User: The target is the GGDEF domain of the probable diguanylate cyclase DgcF from Escherichia coli, and the binder is a nanobody.

Target sequence: QHLTVMLLDIDYFKSINDNYGHECGDKVLSVFARHIQKIVGDKGLVARMGGEEFAVAVPSVNPVDGLLMAEKIRKGVELQPFTWQQKTLYLTVSIGVGSGRASYLTLTDDFNKLMVEADTCLYRSKKDGRNRTSTMRY

Starting design: EVQLVESGGGLVQPGRSLTLSCAASGFDISEAAVGWYRQAPGKQRELVAAIFASEIKYADSVKGRFTISRDNAKNSIYLQMNSLRPEDTALYYCAAGELRGRRLTKYWGQGTQVTVSS

Folding the sequences together gives this model.
């Protein structure tokens, strides 16, 4: 049985807060959360980490479909401008994906392994220029 | 603090039914993978049934006889057990895995005993 885990980080979020204030940043986070939830739907669980990072866990989704879902999230963000007080902001997101086999008996351990993978991939997405999804080979 | 409290166990005759309930507090079950597990004396704990998002999974030994459900408004998880057999005798645990941030945290109840015997 497969589990797909994603880590998502809004690109340059500190700059949004710095340039437009925390109220704008909070609105960006709200819009982002809604967008992720819309695409993930009832197929998975979504959690926000205390900053601009989000985590997604989707059961019974193979690596190919997991990558497609992550890319749908990323492209949706890229293609939809955000409006704040008559200004248009273009936002992007970097995503790391971990995918592998999992069991309900060992779900926490399986998740943790895949989260380490997703975290490594998220770091690579940022290093490679942001606004991209990365996965491990295989 | 997180709590999972099971109820509804007991002694029943073969062929009868029981409903187990699990009341959750301290977290939102709609944001968790939830399930029922059981452990018979001298055996390893095994999955009985789980809900993870829209996916529902049953152990082969209980398919067609047991039904897992949840009521998000009551923050509760249920296991309807029909056509009970002596081999269903076990300590039944409610469990949840909550995705909070980067962690999936597993919570366990104390268990409720189900004994199927004449």
């Amino acid at each position: 049985q497969h589990l797909t885990v994603m880590l998502l980080d809004i690109d340059y979020f500190k700059s949004i807060n710095d340039n437009y204030g925390h109220e704008c940043g909070d609105k960006v986070l709200s819009v982002f959360a809604r967008h992720i939830q819309k695409i993930v739907g009832d197929k998975g669980l979504v959690a926000r980490m205390g900053g601009e990072e989000f985590a997604v866990a989707v059961p019974s989704v193979n690596p190919v479909d997991g990558l497609l879902m992550a890319e749908k999230i990323r492209k949706g963000v890229e293609l939809q401008p955000f409006t704040w007080q008559q200004k248009t902001l273009y936002l992007t997101v970097s995503i790391g994906v971990g995918s592998g086999r999992a069991s309900y008996l060992t779900l926490t351990d399986d998740f943790n392994k895949l989260m380490v993978e997703a975290d490594t991939c998220l770091y690579r997405s940022k290093k490679d220029g942001r606004n991209r999804t990365s996965t491990m080979r295989y | 603090e997180v709590q999972l409290v099971e109820s509804g166990g007991g002694l029943v005759q073969p062929g009868r039914s029981l409903t187990l309930s699990c009341a959750a507090s301290g977290f939102d079950i709609s944001e968790a993978a939830v399930g029922w597990y059981r452990q018979a004396p001298g055996k390893q704990r095994e999955l009985v049934a789980a809900i993870f998002a829209s996916e529902i999974k049953y152990a082969d030994s209980v398919k067609g006889r047991f039904t897992i459900s949840r009521d998000n408004a009551k923050n509760s998880i249920y296991l309807q057990m029909n056509s009970l057999r002596p081999e269903d005798t076990a300590l039944y645990y409610c469990a949840a895995g909550e995705l909070r941030g980067r962690r999936l945290t597993k919570y366990w109840g104390q268990g409720t005993q189900v004994t199927v015997s004449s």

How does this design sit on the target?

Reply: The structures are modeled, so every contact and binding effect is a prediction, not a measurement. Numbering runs sequentially along each chain, without an antibody scheme.

Target Tyr104 rests against binder Leu47, Ala50, Phe52 and Lys57, while binder Tyr37 and Lys106 hydrogen-bond to its backbone. In CDR2, Phe52 also covers target Leu3, Leu45, Pro59 and Leu107, and Ser54 bonds to the backbone of target Asp42. In CDR3, Leu99 and Leu104 meet target Phe111, and Arg102 forms salt bridges with target Glu53 and Asp119.

User: Does Arg102→Lys/Lys106→Arg in the binder tend to improve or spoil binding?

Reply: It is predicted to improve it, and this variant becomes the running best. Lys102 keeps the salt bridges and the packing against target Leu7, Met49 and Met115, while Arg106 keeps the bond to target Tyr104. Binder Phe52 gains target Ala57 and the backbone of binder Leu104 bonds to target Asn112, though binder Leu99 leaves target Leu45. Both mutations preserve charge, and this variant cannot separate their effects.

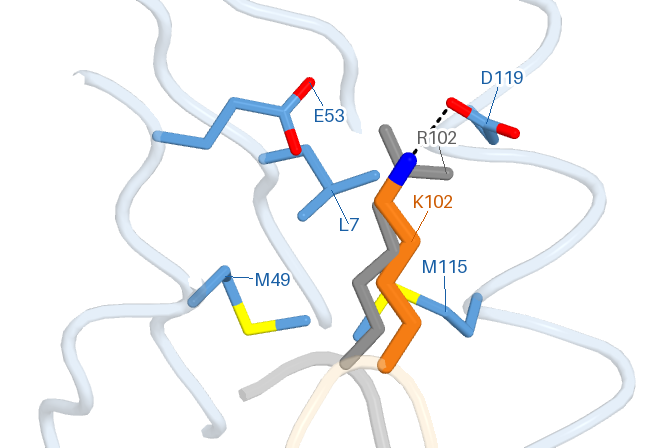
Arg102→Lys, with the old side chain gray, the new one orange, and target Leu7, Met49, Glu53, Met115 and Asp119 blue. Only one of the repeated predictions is pictured each time, with dashes for its possible hydrogen bonds; the description keeps to bonds found in a majority of the models.

User: Rank Glu55→Tyr/Lys102→Tyr against the running best: which binds more strongly?

Reply: The running best, by a wide predicted margin. Its Glu55 hydrogen-bonds to target Ser60 and Tyr104, and its Lys102 pairs with the target's acidic residues. Bulky neutral rings may disrupt either site, but the variant cannot be placed reliably, so its contacts are unknown.

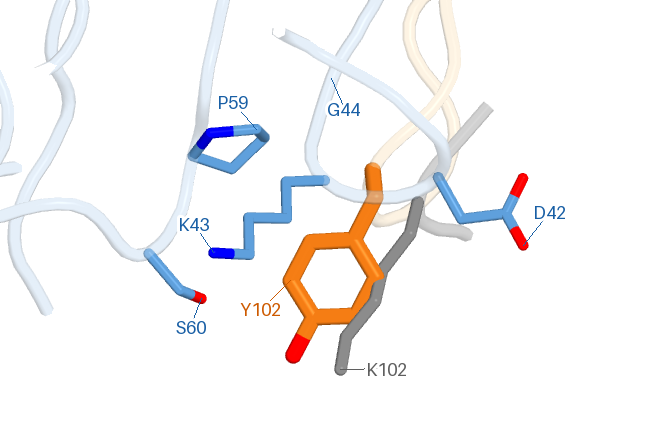
Lys102→Tyr with target Asp42, Lys43 and Pro59, the old binder laid onto the new pose.

User: Suppose someone swapped in Lys102→Asn/Leu104→Ser. Would that be an upgrade?

Reply: No, a large predicted downgrade, with no trustworthy binding arrangement. The mutations remove both the charge facing target Glu53 and Asp119 and the hydrophobic side chain covering target Leu107 and Phe111. Short polar residues probably cannot fill those roles.

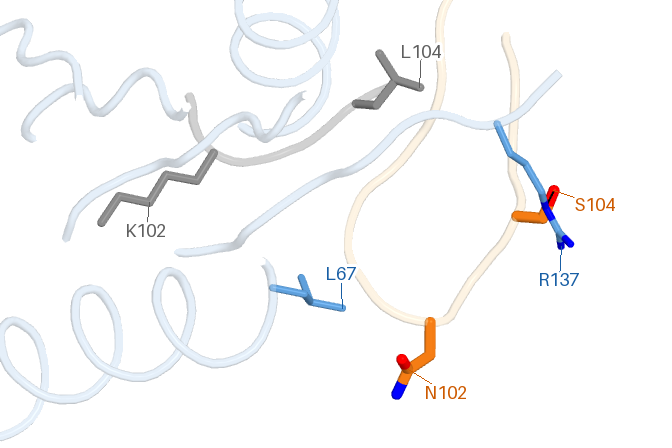
Lys102→Asn/Leu104→Ser with target Leu67 and Arg137, the old binder laid onto the new pose.

User: Does Ala50→Trp/Arg106→Met leave affinity intact?

Reply: No, computed affinity drops sharply. Trp50 retains target Tyr104 and adds Leu107, but binder Phe52 loses that tyrosine. Met106 lies against target Thr108, and its side chain cannot donate arginine's hydrogen bond. Crowding around target Tyr104, the missing bond, or both may outweigh the new packing.

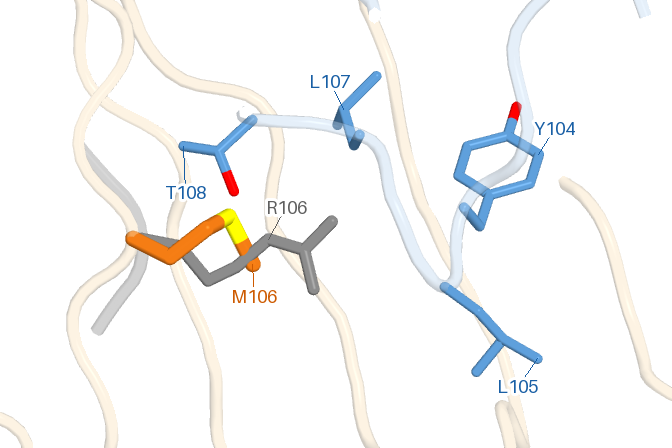
Arg106→Met beside target Tyr104, Leu105, Leu107 and Thr108.

User: How would binding shift if the binder took on Leu104→Asn?

Reply: It is predicted to weaken greatly, and the modeled placement becomes unreliable. Asparagine is close to leucine in size but polar, so this single mutation suggests that target Leu107 and Phe111 need a hydrophobic partner. The earlier serine variant fits that reading.

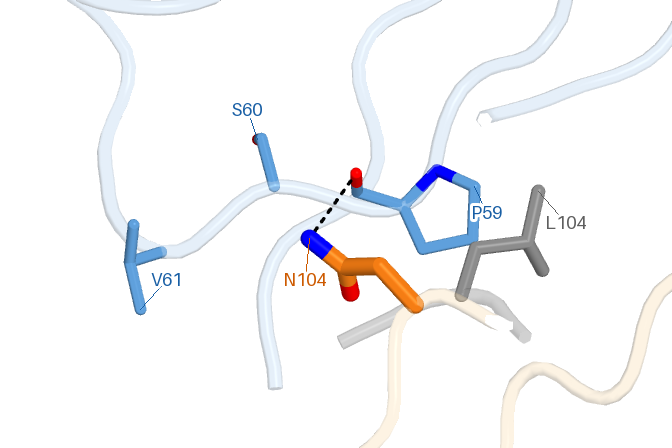
Leu104→Asn with target Pro59, Ser60 and Val61, the old binder laid onto the new pose.

User: Claim: the Lys57→Phe variant and the running best bind about equally. True or false?

Reply: False; the variant is predicted to bind far worse. Phe57 still meets target Tyr104 and adds Gln1, but nearby binder Glu55 loses its hydrogen bond to target Ser60 and its contact with Pro59. Binder Phe52 also leaves target Ala57. A rigid ring may fit this part of CDR2 less easily than flexible, charged lysine.

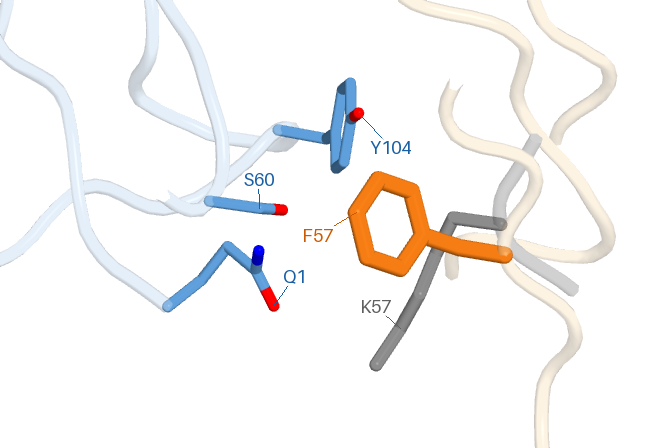
Lys57→Phe beside target Gln1, Ser60 and Tyr104.

User: Does Glu55→Asn tend to improve or spoil binding?

Reply: It seems to do neither in the predictions, so the running best stays. Asn55 remains against target Pro59 but gives up the hydrogen bonds to target Ser60 and Tyr104. Those bonds may contribute little, as often happens when water can substitute.

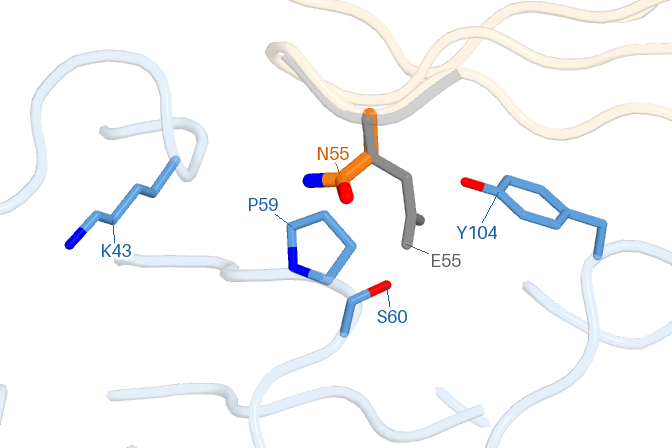
Glu55→Asn beside target Lys43, Pro59, Ser60 and Tyr104.

User: Rank Ala53→Ile against the running best: which is stronger?

Reply: The running best is expected to bind more strongly. Its Ala53 sits against target Gly44, whereas isoleucine also reaches Leu45, Ala57 and Pro59. However, binder Phe52 loses target Leu45 and Ala57, and binder Ser54 loses its backbone-to-backbone bond with target Asp42. The larger side chain apparently gains contacts by displacing its neighbors.

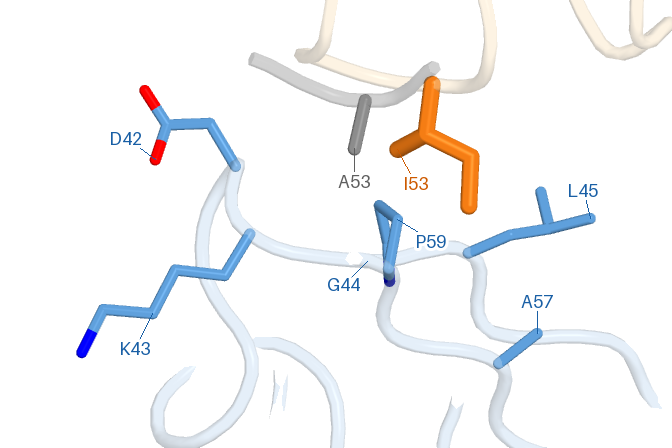
Ala53→Ile beside target Asp42, Gly44, Leu45, Ala57 and Pro59.

User: Suppose someone swapped in Arg100→Ser/Arg106→Lys. Is that an upgrade?

Reply: No, a predicted downgrade. Neither residue at binder position 100 makes lasting contact with the target, and Lys106 preserves the bond to the backbone of target Tyr104. The contacts do not explain the decline.

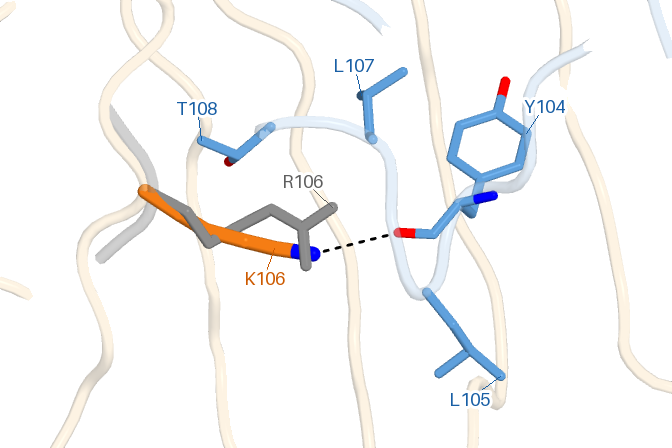
Arg106→Lys beside target Tyr104, Leu105, Leu107 and Thr108.

User: Does Glu31→Leu/Lys57→Tyr leave affinity intact?

Reply: No, modeled affinity falls steeply. In CDR1, Glu31 only grazes target Leu45, and leucine adds just a faint touch on target Val46. Tyr57 has less contact with target Tyr104 than lysine does, and binder Phe52 again loses target Ala57. This fits a poor tolerance for rings at binder position 57, though Leu31 may contribute.

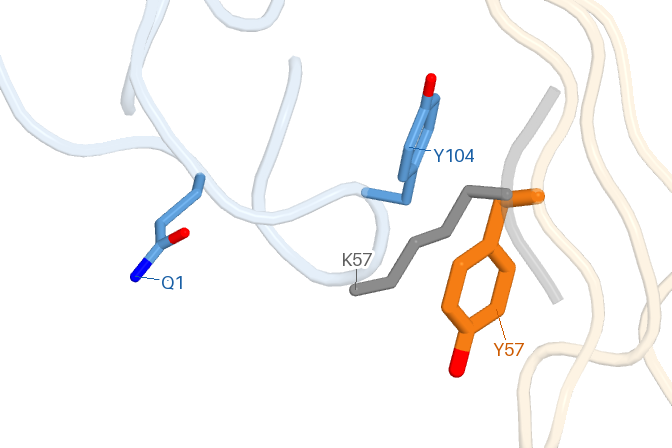
Lys57→Tyr beside target Gln1 and Tyr104.

User: How would binding shift with Ala33→Val/Gly101→Ser?

Reply: It is predicted to strengthen, and both mutations join the running best. In CDR1, Ala33 merely brushes target Leu45 and Leu107, whereas Val33 nestles against target Tyr104 and Leu107. Binder position 101 skims target Met49 either way. Valine plausibly fills a hydrophobic gap without displacing its neighbors, but its effect is not isolated from serine's.

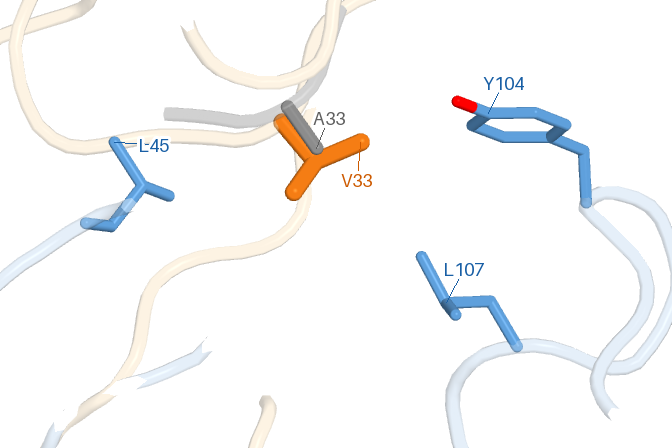
Ala33→Val beside target Leu45, Tyr104 and Leu107.

User: Claim: Lys102→His/Arg106→Tyr binds about as well as the running best. True or false?

Reply: False; predicted binding is slightly worse. His102 keeps target Met49 and hydrogen-bonds to Glu53, but loses the salt bridges and the packing with target Leu7 and Met115. Tyr106 trades the bond to target Tyr104 for contact with target Leu107, which binder Phe52 also gains. The new contacts may partly offset the losses.

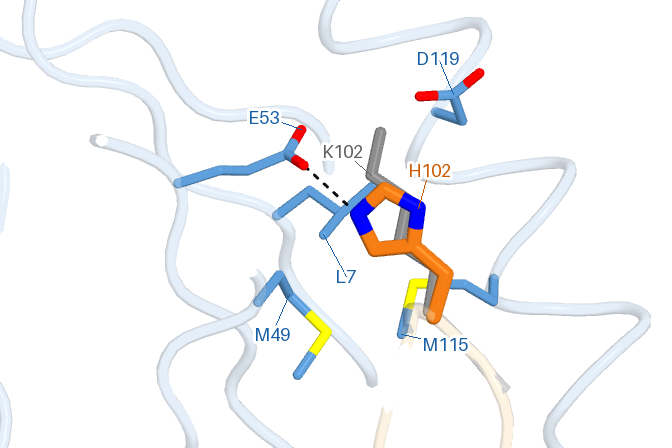
Lys102→His beside target Leu7, Met49, Glu53, Met115 and Asp119.

User: Does Lys102→Tyr/Arg106→Lys tend to improve or spoil binding?

Reply: It is predicted to spoil it. Tyr102 lies against target Leu7 and Met49 and hydrogen-bonds to Glu53, but the salt bridges and the contact with target Met115 disappear. Lys106 still bonds to target Tyr104. Losing charge at an acidic site is a plausible cause, although Arg106→Lys also appears in an earlier variant that fares worse.

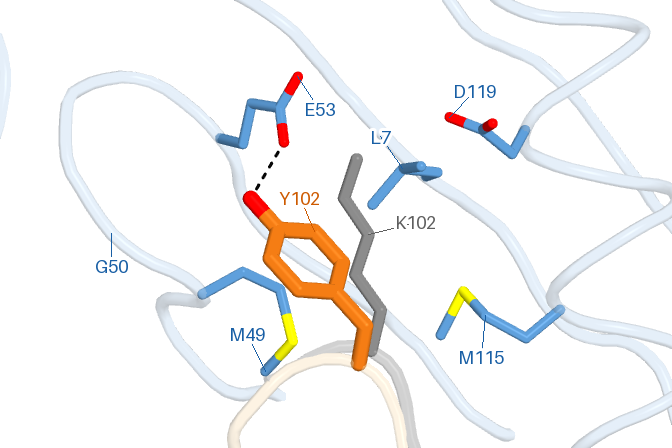
Lys102→Tyr beside target Leu7, Met49, Glu53, Met115 and Asp119.

User: Rank Ser101→Ile/Arg103→Met against the running best: which is stronger?

Reply: The running best, according to the predictions. Ile101 stays at the fringe of target Met49, while Met103 settles against target Asn112, which arginine only brushes. Binder Lys102 loses target Met115, and binder Glu55 loses its bonds to target Ser60 and Tyr104. Since Glu55→Asn sheds those bonds without evident cost, the cause remains unclear.

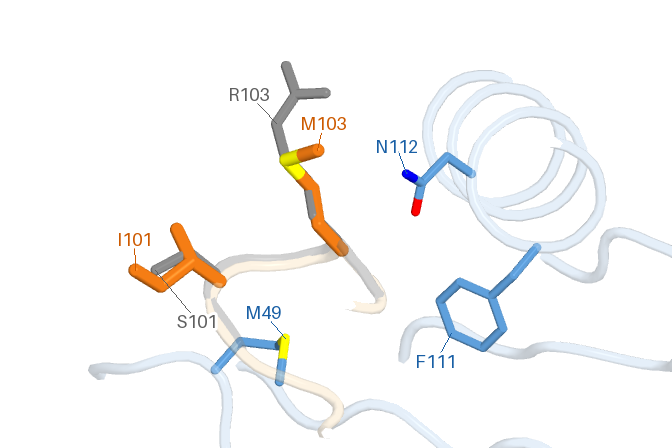
Ser101→Ile/Arg103→Met beside target Met49, Phe111 and Asn112.

User: Suppose someone swapped in Lys102→Arg. Would that be an upgrade?

Reply: No, the prediction is more of a wash, and lysine stays. Arginine keeps the salt bridges and the packing with target Leu7 and Met49, though not Met115. Either long, positive side chain seems to serve. This hints that Lys106→Arg drives the gain in the first variant, although the surrounding sequence now differs.

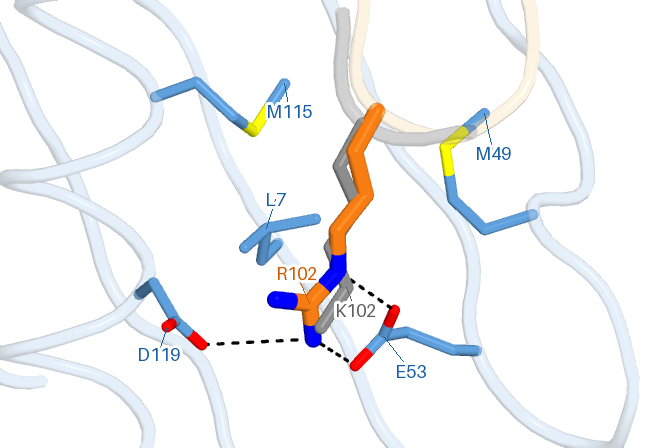
Lys102→Arg beside target Leu7, Met49, Glu53, Met115 and Asp119.

User: Does Leu99→Ile leave affinity intact?

Reply: No, predicted affinity actually increases, making this the running best. Both side chains contact target Ala47, Met49 and Phe111, so the contacts alone do not explain it. Isoleucine branches closer to the backbone and may fit this hydrophobic patch more snugly or steady CDR3.

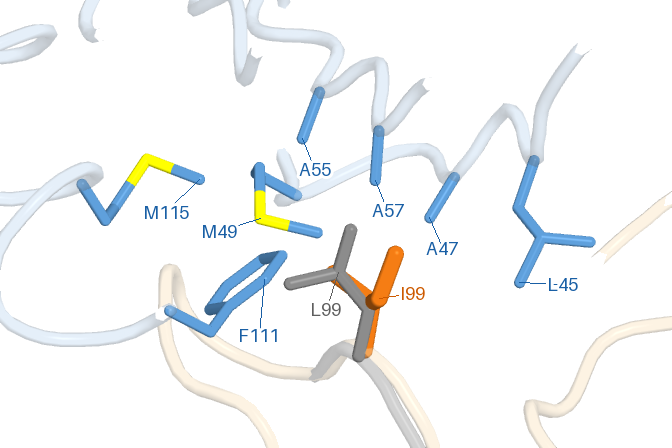
Leu99→Ile beside target Leu45, Ala47, Met49 and Phe111.

User: Which design is best overall?

Reply: The one carrying Ala33→Val/Leu99→Ile/Gly101→Ser/Arg102→Lys/Lys106→Arg. It is predicted to bind far better than the start, and its interface is modeled with confidence.

Final design: EVQLVESGGGLVQPGRSLTLSCAASGFDISEAVVGWYRQAPGKQRELVAAIFASEIKYADSVKGRFTISRDNAKNSIYLQMNSLRPEDTALYYCAAGEIRSKRLTRYWGQGTQVTVSS

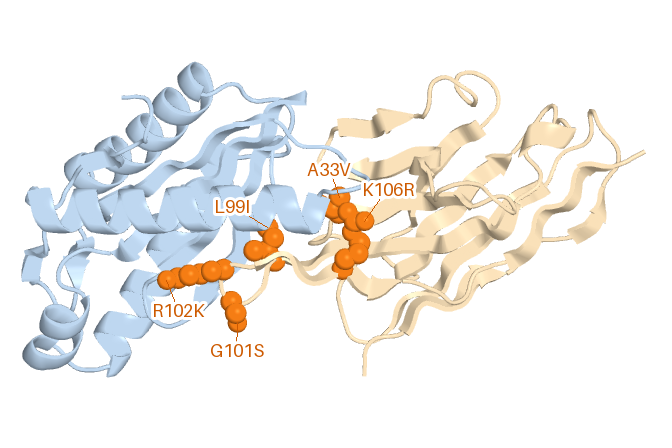
The final complex, with the target pale blue, the binder pale orange, and side chains that differ from the start as orange spheres.

User: What does this target want from a binder?

Reply: The predictions favor hydrophobic CDR3 side chains around target Phe111, with isoleucine at binder position 99 and leucine at 104. They also favor lysine or arginine at binder position 102, long enough to cross target Met49 and pair with Glu53 and Asp119.

Around target Tyr104, the favored binder has a modest hydrophobic Val33, a flexible Lys57 and a hydrogen-bonding Arg106, though the evidence for Val33 and Arg106 comes from paired mutations. Binder Tyr37, Leu47, Phe52 and Ser54 also carry the modeled interface but are never varied, while Glu55 tolerates asparagine.

On the binder, the predictions disfavor small polar residues at 104, aromatic rings at 57, and extra bulk at 53 and possibly 50. They favor added packing that leaves the existing contacts of Phe52 and its CDR2 neighbors in place.